User: A tryptophan sits in a loop of my target, a cell wall assembly protein from Bacteroidota, and a 76-residue minibinder is modelled against it. How do the two meet?

Target: MKKILKKISETAIKQAEFTFTNGQIESAWLGNLPASSDEIKRLEERLDIVLPKDYKLFLSITNGFSTPNENIEPSFEPTDSVGFLKDIDPHLIEIWISNDELLDVAIKLARSIVVGGRNEEQYFLLVPPLSENGDWEYWKFASWIPGADPYEGMENYFINALDFLKSA

Starting binder: MKINEEELEELIEEIDEVFEEAEKMDKNKGHLKRKNKLDELFADVELTDEQAEKLRKSPKNPEAQQMIATFLYSRR

Computed backbone of the complex, before any changes:
Amino acid sequence: MKKILKKISETAIKQAEFTFTNGQIESAWLGNLPASSDEIKRLEERLDIVLPKDYKLFLSITNGFSTPNENIEPSFEPTDSVGFLKDIDPHLIEIWISNDELLDVAIKLARSIVVGGRNEEQYFLLVPPLSENGDWEYWKFASWIPGADPYEGMENYFINALDFLKSA
Amino acid sequence: MKINEEELEELIEEIDEVFEEAEKMDKNKGHLKRKNKLDELFADVELTDEQAEKLRKSPKNPEAQQMIATFLYSRR
């Protein structure tokens, strides 16, 4: 995962299509310092949930990440800014509940955790499984995406973001 | 800017067109095309409540309906 995030950072800075801080340019890094094990543990306690291993790996590499191309890609939150969608944007959930044909999406939104895009036009959501042995879902979600845009995990998302960055 | 019934029907048609075009594209290019088109179409548009309701119900695809409802909410 760390190599992909470094490659995203280096590629975006070299293209010079986006605005970066002097610190980001000098370090060739769009992330932050790693989250401590205590910060990750406190996040899990605050949410009362055990988070998936690859998301916790991401946090152990960087406590947030400024994903390039802010128009369509969510930036990732530090641990202190992570929260349930139902607390952050409850009206979005109401919109999706109002359509019986999309109740599956609405139910998942109502359970989802915002890990990116909190003050942006697009969210990155973690959807917890219904059972402890079930699979977590990873969604990019925006008002210009019909439904959800699912990913297999954090690394899968960042590989996709790197590939799109190189094709632009 | 307030729009008339004919202009509203044109918005509905353009939304349907961009949705159809984006489905034929690479996923990420499709996302970008939808975003850019919706931003363009609604940049200077003022809708009545009746016009907004008609827009929300106009797409035949349920996911497109909820996408439009979400987009109109995010502008308020």

Reply: That tryptophan is W144. The binder's helix 2 lies against it and the target's I145, P146 and D149. Helix 4 meets the same loop and extends across the target's D89, I95, W96, N99 and L102. All structures and binding outcomes here are computed predictions, not measurements.

User: The first step is Q66R/Y73E in helix 4. Q66 hydrogen-bonds to the target's N99 and I95 backbone, while Y73 bonds to target D89 and rests against H91 and I95. Does predicted binding get worse or better?

Reply: Worse, most likely, so the starting design stays. R66 keeps the bond to target N99 but loses the backbone bond, and E73 retains only target I95. A carboxylate near the acidic D89 may be unwelcome, though either mutation could be responsible.

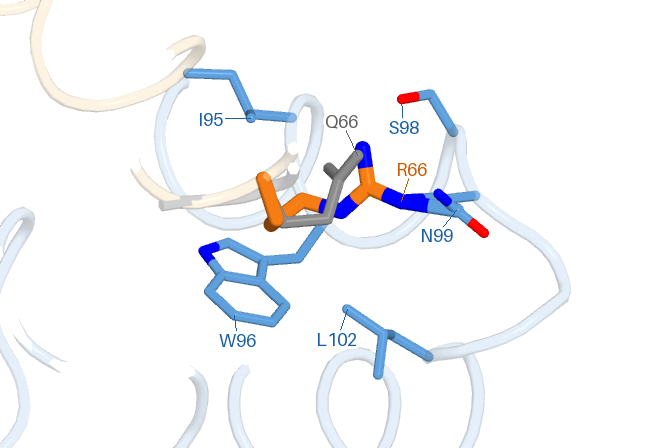
Q66R is shown with the old side chain gray, the new one orange, and target I95, W96, S98, N99 and L102 blue. The close-ups each come from a single predicted structure, whose polar contacts are dashed; some don't hold up in repeat predictions, and the text doesn't count them.

User: Binder K57 in helix 3 and A64 in helix 4 have no lasting contact with the target. Does K57E/A64H weaken the interaction?

Reply: No, the interaction is predicted to tighten, and both mutations carry forward. Neither new side chain settles against the target, so the contacts don't explain the gain.

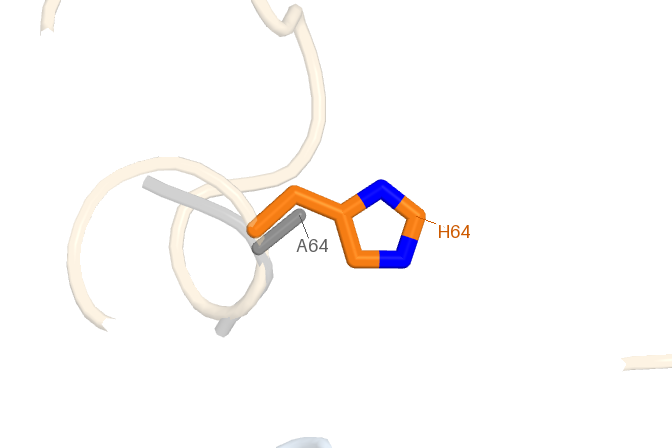
A64H is shown, with no target residue close enough to draw.

User: Binder R34, in helix 2, lies against target W144 and P146, and Q66 still bonds to the target's N99 and I95 backbone. Good or bad for binding: R34E/Q66N?

Reply: Bad, by the prediction, and the pair is dropped. E34 only grazes the loop, and N66 loses the bond to target I95. Both replacements are shorter, so lost reach is a plausible cause, but their effects can't be separated.

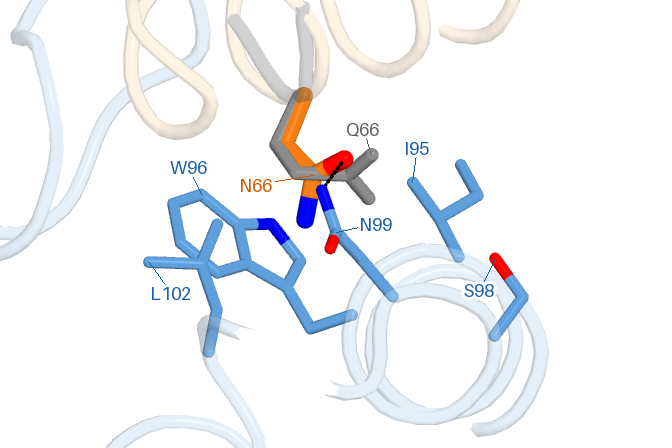
Q66N is shown with target I95, W96, S98, N99 and L102.

User: Besides its hydrogen bonds, binder Q66 nestles against target W96 and L102. In which direction does Q66Y alone push binding?

Reply: Nowhere much; predicted binding stays put, and Q66 remains. Y66 lies against target I95, W96, N99 and L102 and bonds to the N99 backbone. The I95 backbone bond thus seems dispensable, at least when a ring fills the space.

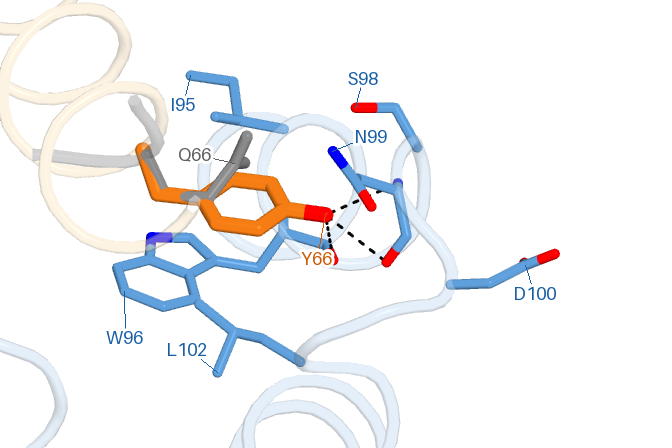
Q66Y is shown with target I95, W96, N99 and L102.

User: Back to binder R34, on target W144 and P146. Does R34I improve recognition of the target?

Reply: No, predicted recognition worsens sharply, so arginine stays. I34 has no stable contact, and binder K35 and N36 lose their hydrogen bonds to target N71. Arginine's long chain and flat end probably cover the tryptophan and proline rings in a way neither isoleucine nor glutamate can.

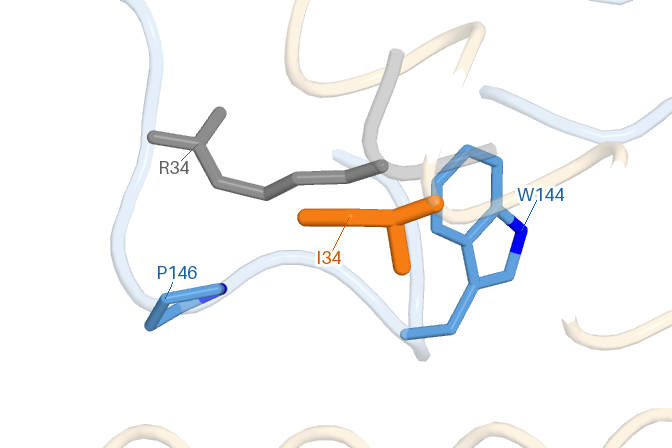
R34I is shown with target W144 and P146.

User: One helical turn away, binder H31 touches target W144, I145 and D149. Is H31L predicted to be the better binder?

Reply: No, it is predicted to be far worse and is discarded. L31 still meets target W144 and I145 but loses D149, while binder L32 and R34 come away from target I72 and W144, respectively. This partly polar spot may suit a flat, polar ring better than a branched hydrocarbon.

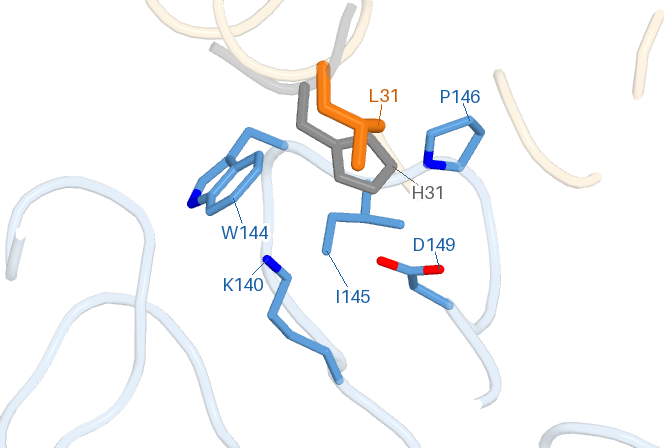
H31L is shown with target K140, W144, I145, P146 and D149.

User: Binder S74, in helix 4, makes no consistent contact. Does binding get worse or better with S74K?

Reply: Better, according to the prediction, and K74 joins E57 and H64 in the best design so far. It forms a salt bridge with target D89 and a hydrogen bond to target Y123. Lysine apparently spans a gap that serine can't, bringing a positive charge to an acidic partner.

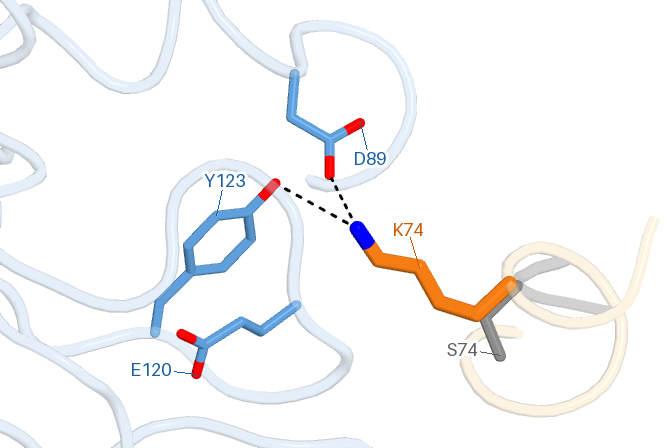
S74K is shown with target D89, E120 and Y123.

User: Binder E13, in helix 1, doesn't engage the target. Does E13K weaken the interaction?

Reply: No, the modelled interaction is essentially unaffected, and E13 stays. K13 finds no partner either, which suggests that added positive charge needs the right location to help.

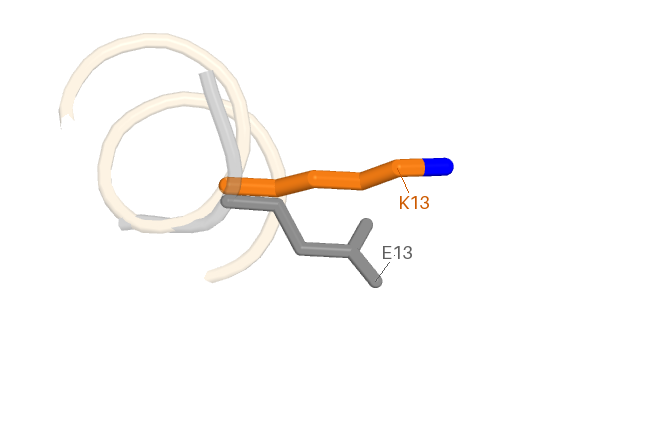
E13K is shown, with no target residue near enough to appear.

User: Binder F71, in helix 4, only brushes target S143. Good or bad for binding: F71L?

Reply: Neither, as predicted, so F71 is retained. L71 skims the same serine, and so light a contact probably has no need of an aromatic ring.

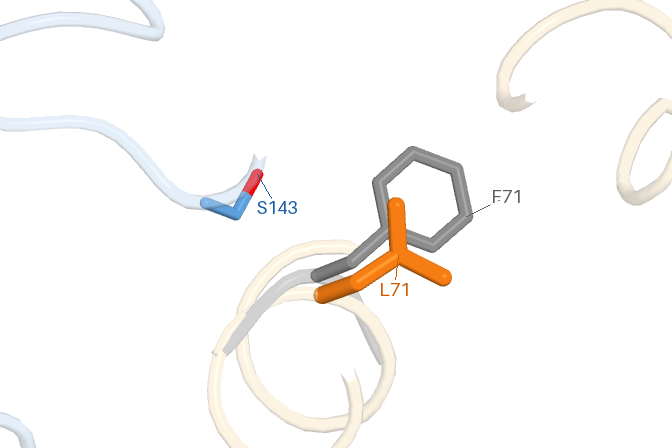
F71L is shown with target S143.

User: In helix 4, binder P62 rests on target E101 and L102, and M67 lies along the target loop from S143 to P146. In which direction does P62K/M67Q push binding?

Reply: Computed binding stays about level, and neither mutation is kept. K62 makes a backbone hydrogen bond with target N99. Q67 bonds to the backbone of target S143 and I145 but no longer presses against W144. New polar bonds may be offsetting lost packing.

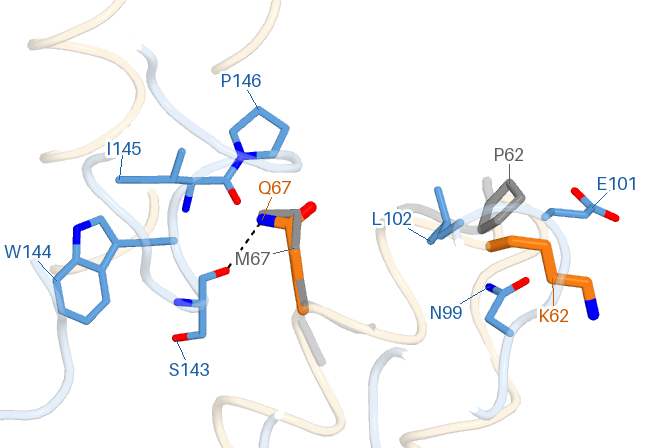
P62K/M67Q is shown with target N99, E101, L102 and S143 through P146.

User: Binder N28, in helix 2, hydrogen-bonds to target N160 and leans on F164. Does N28I improve recognition?

Reply: No, predicted recognition is about the same, and N28 stays. I28 keeps the contact with target F164 without the hydrogen bond. Either that bond contributes little, or a greasier side chain beside the phenyl ring makes up for it.

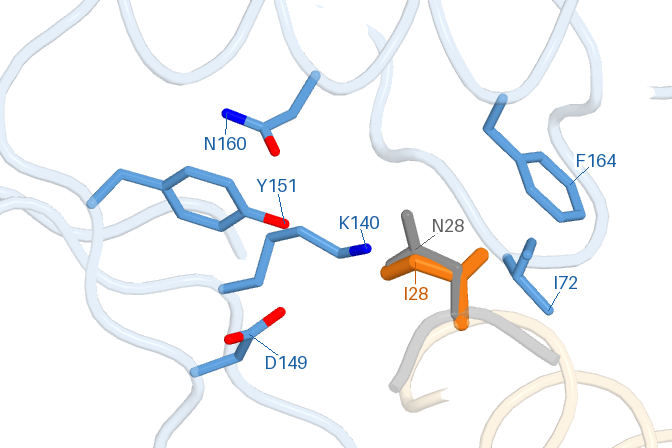
N28I is shown with target residues including Y151, N160 and F164.

User: Binder H31 now touches target I145 and D149, and M67 still lines the W144 loop. Is H31V/M67K predicted to be the better binder?

Reply: No, predicted much worse, so both are dropped. V31 meets target I72 instead of the histidine's partners. K67 touches target W96, S143 and G147 and bonds to the backbone of A142, I145 and G147. Losing histidine is a likely cause, given H31L, though tucking a charge against the loop could also cost something.

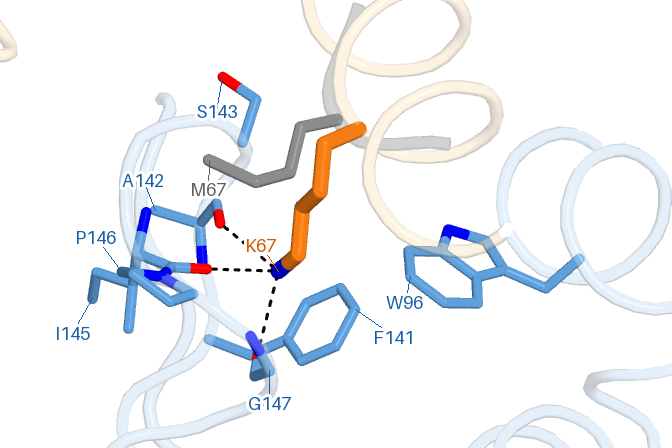
M67K is shown with target W96, A142, S143, I145 and G147.

User: Binder K33, in helix 2, has no regular partner, while E63, in helix 4, sits against target P146. Does binding get worse or better with K33Y/E63K?

Reply: Better is the prediction, and both enter the best design so far. Y33 makes no lasting contact, and K63 stays on target P146. Nearby, binder Q66 gains contact with target I95 and a bond to S98, while binder K35 loses its salt bridge to target E121. Removing a negative charge from helix 4 may suit this acidic target, but neither mutation can be credited alone.

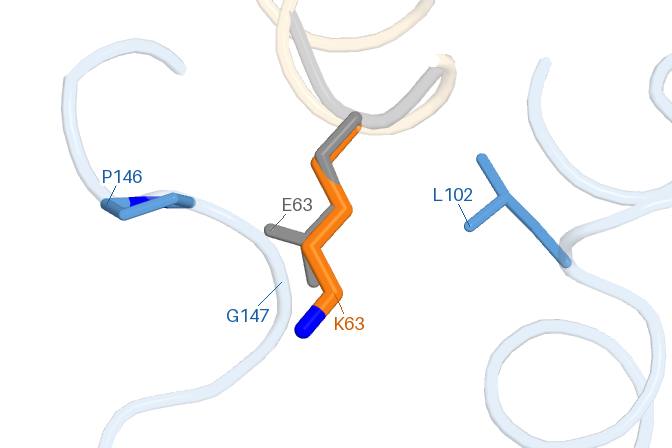
E63K is shown with target L102, P146 and G147.

User: Binder K35, in helix 2, bonds to target N71 and lies against target I72 and W144. Binder P62 rests on target E101 and L102. Does K35V/P62R weaken the interaction?

Reply: Yes, it greatly weakens the predicted interaction and is rejected. The binder can't be placed reliably, so there are no new contacts to read. Since position 62 tolerates lysine in an earlier pair, suspicion falls on losing K35's reach and hydrogen bond, but that is unproven.

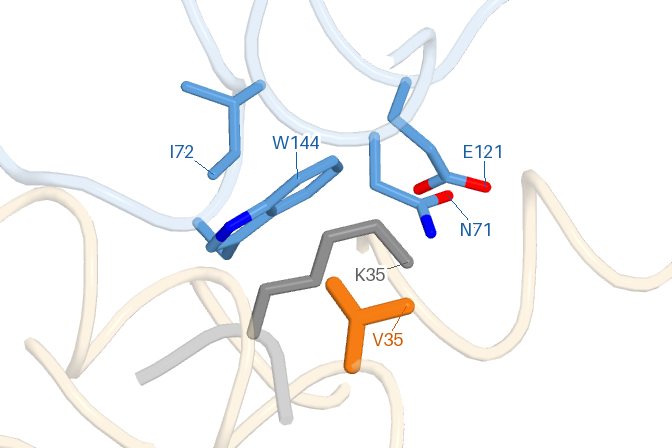
K35V is shown with target N71, I72, E121 and W144.

User: Binder Y73 bonds to target D89, with its ring against H91, L92 and I95. Good or bad for binding: Y73F?

Reply: Bad, as modelled, so tyrosine stays. F73 keeps target H91 and I95 but loses D89 and L92. Only a hydroxyl distinguishes the two side chains, which points to its bond with D89 as the useful feature. Y73E loses that bond too.

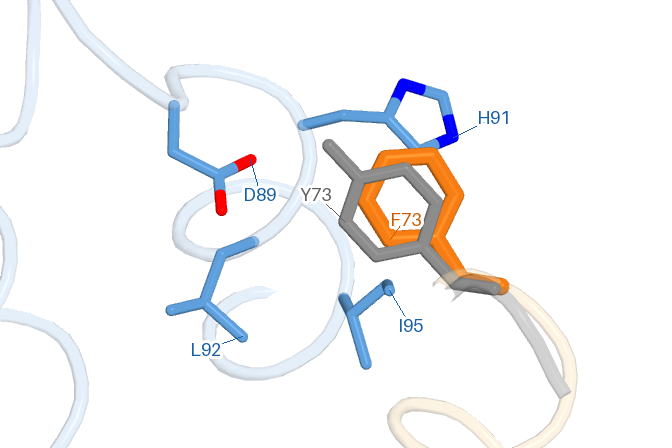
Y73F is shown with target D89, H91, L92 and I95.

User: Binder H31 remains on target I145 and D149, and binder P62 on target E101 and L102. In which direction does H31R/P62Y push binding?

Reply: Steeply downward in the prediction, and the pair is set aside. Y62 keeps the proline's partners. R31 retains target I145 and forms a salt bridge with D149, but it approaches the positive K140, and binder K27 loses its packing against D149. Repulsion and crowding may outweigh the new bridge, although Y62 could share the blame.

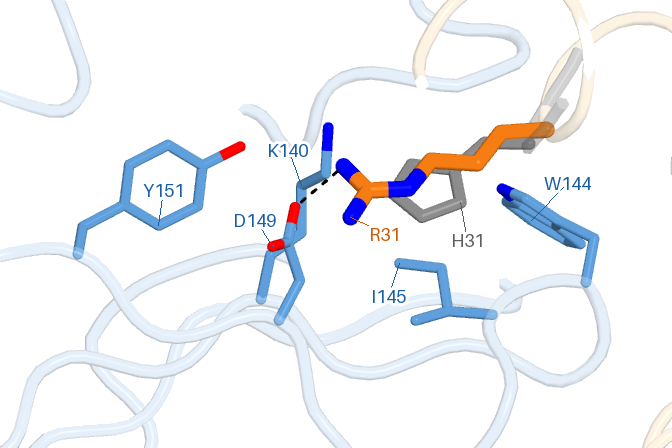
H31R is shown with target K140, W144, I145, D149 and Y151.

User: Binder K63 touches target P146. Does K63Y improve recognition?

Reply: No, recognition is expected to be much the same, and K63 remains. Y63 spreads over target L102, P146 and G147, while binder Q66 gives up its added contacts with target I95 and S98. A positive charge at 63 therefore doesn't seem essential.

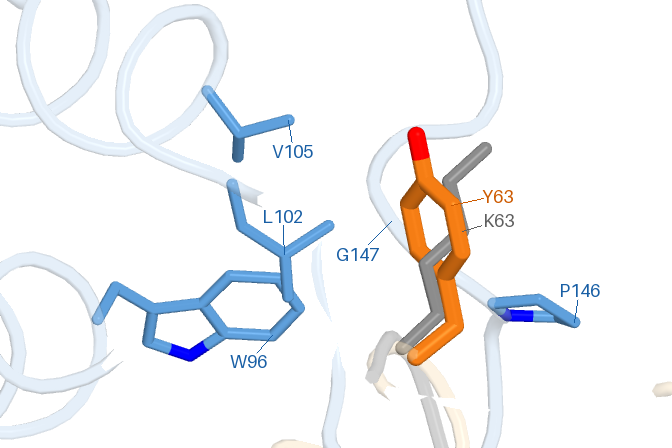
K63Y is shown with target W96, L102, V105, P146 and G147.

User: Binder E57 has no firm contact, and K74 pairs with target D89 and Y123. Is E57K/K74S, which restores both starting residues, predicted to be the better binder?

Reply: No, predicted worse, so E57 and K74 stay. K57 still has no partner, and S74 merely grazes target S143, losing both of the lysine's links. That agrees with the gain from S74K alone, though position 57 may contribute.

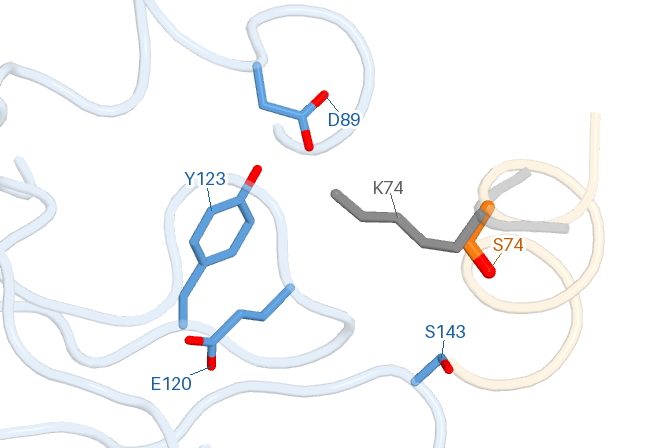
K74S is shown with target D89, E120, Y123 and S143.

User: Which design comes out best overall?

Reply: The one carrying K33Y/K57E/E63K/A64H/S74K. It is predicted to bind far better than the start, and its interface is modelled with confidence.

Final binder: MKINEEELEELIEEIDEVFEEAEKMDKNKGHLYRKNKLDELFADVELTDEQAEKLRESPKNPKHQQMIATFLYKRR

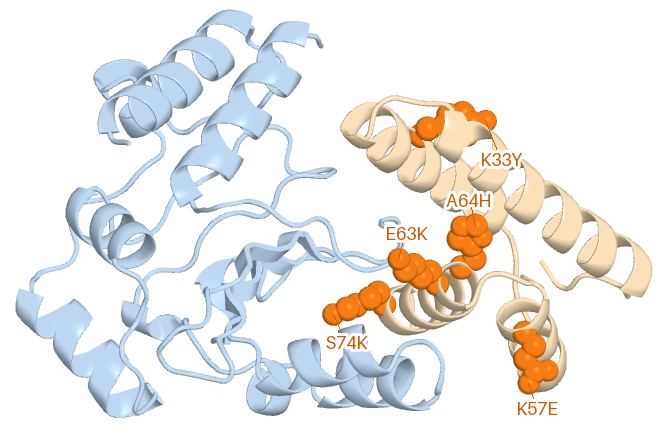
The final complex is shown with the target pale blue, the binder pale orange and the side chains that differ from the start as orange spheres.

User: What does this target want from a binder?

Reply: On the binder's helix 2, the predictions favor histidine at 31, beside target I145 and D149, and a long arginine at 34, across target W144 and P146. They probably also favor lysine at 35, reaching target N71, though that evidence comes from a paired mutation.

On helix 4, they favor engaging target D89 with both a tyrosine hydroxyl at 73 and a lysine at 74, the only gain traced to a single mutation. Position 66 accepts glutamine or tyrosine against target W96 and N99. Methionine at 67 lines the W144 loop, with glutamine tolerated alongside P62K. Binder positions 13, 28, 63 and 71 allow some variation, while Y33, E57 and H64 come from favorable pairs without a clear role of their own.

The predictions argue against branched hydrophobic side chains at 31 or 34, against removing the groups that reach D89 and, more tentatively, against placing a positive charge near target K140. Extra hydrogen bonds or a new salt bridge don't rescue the designs that give up H31, so the favored route is to preserve the fit around W144 and add polar contacts from positions that aren't yet engaged.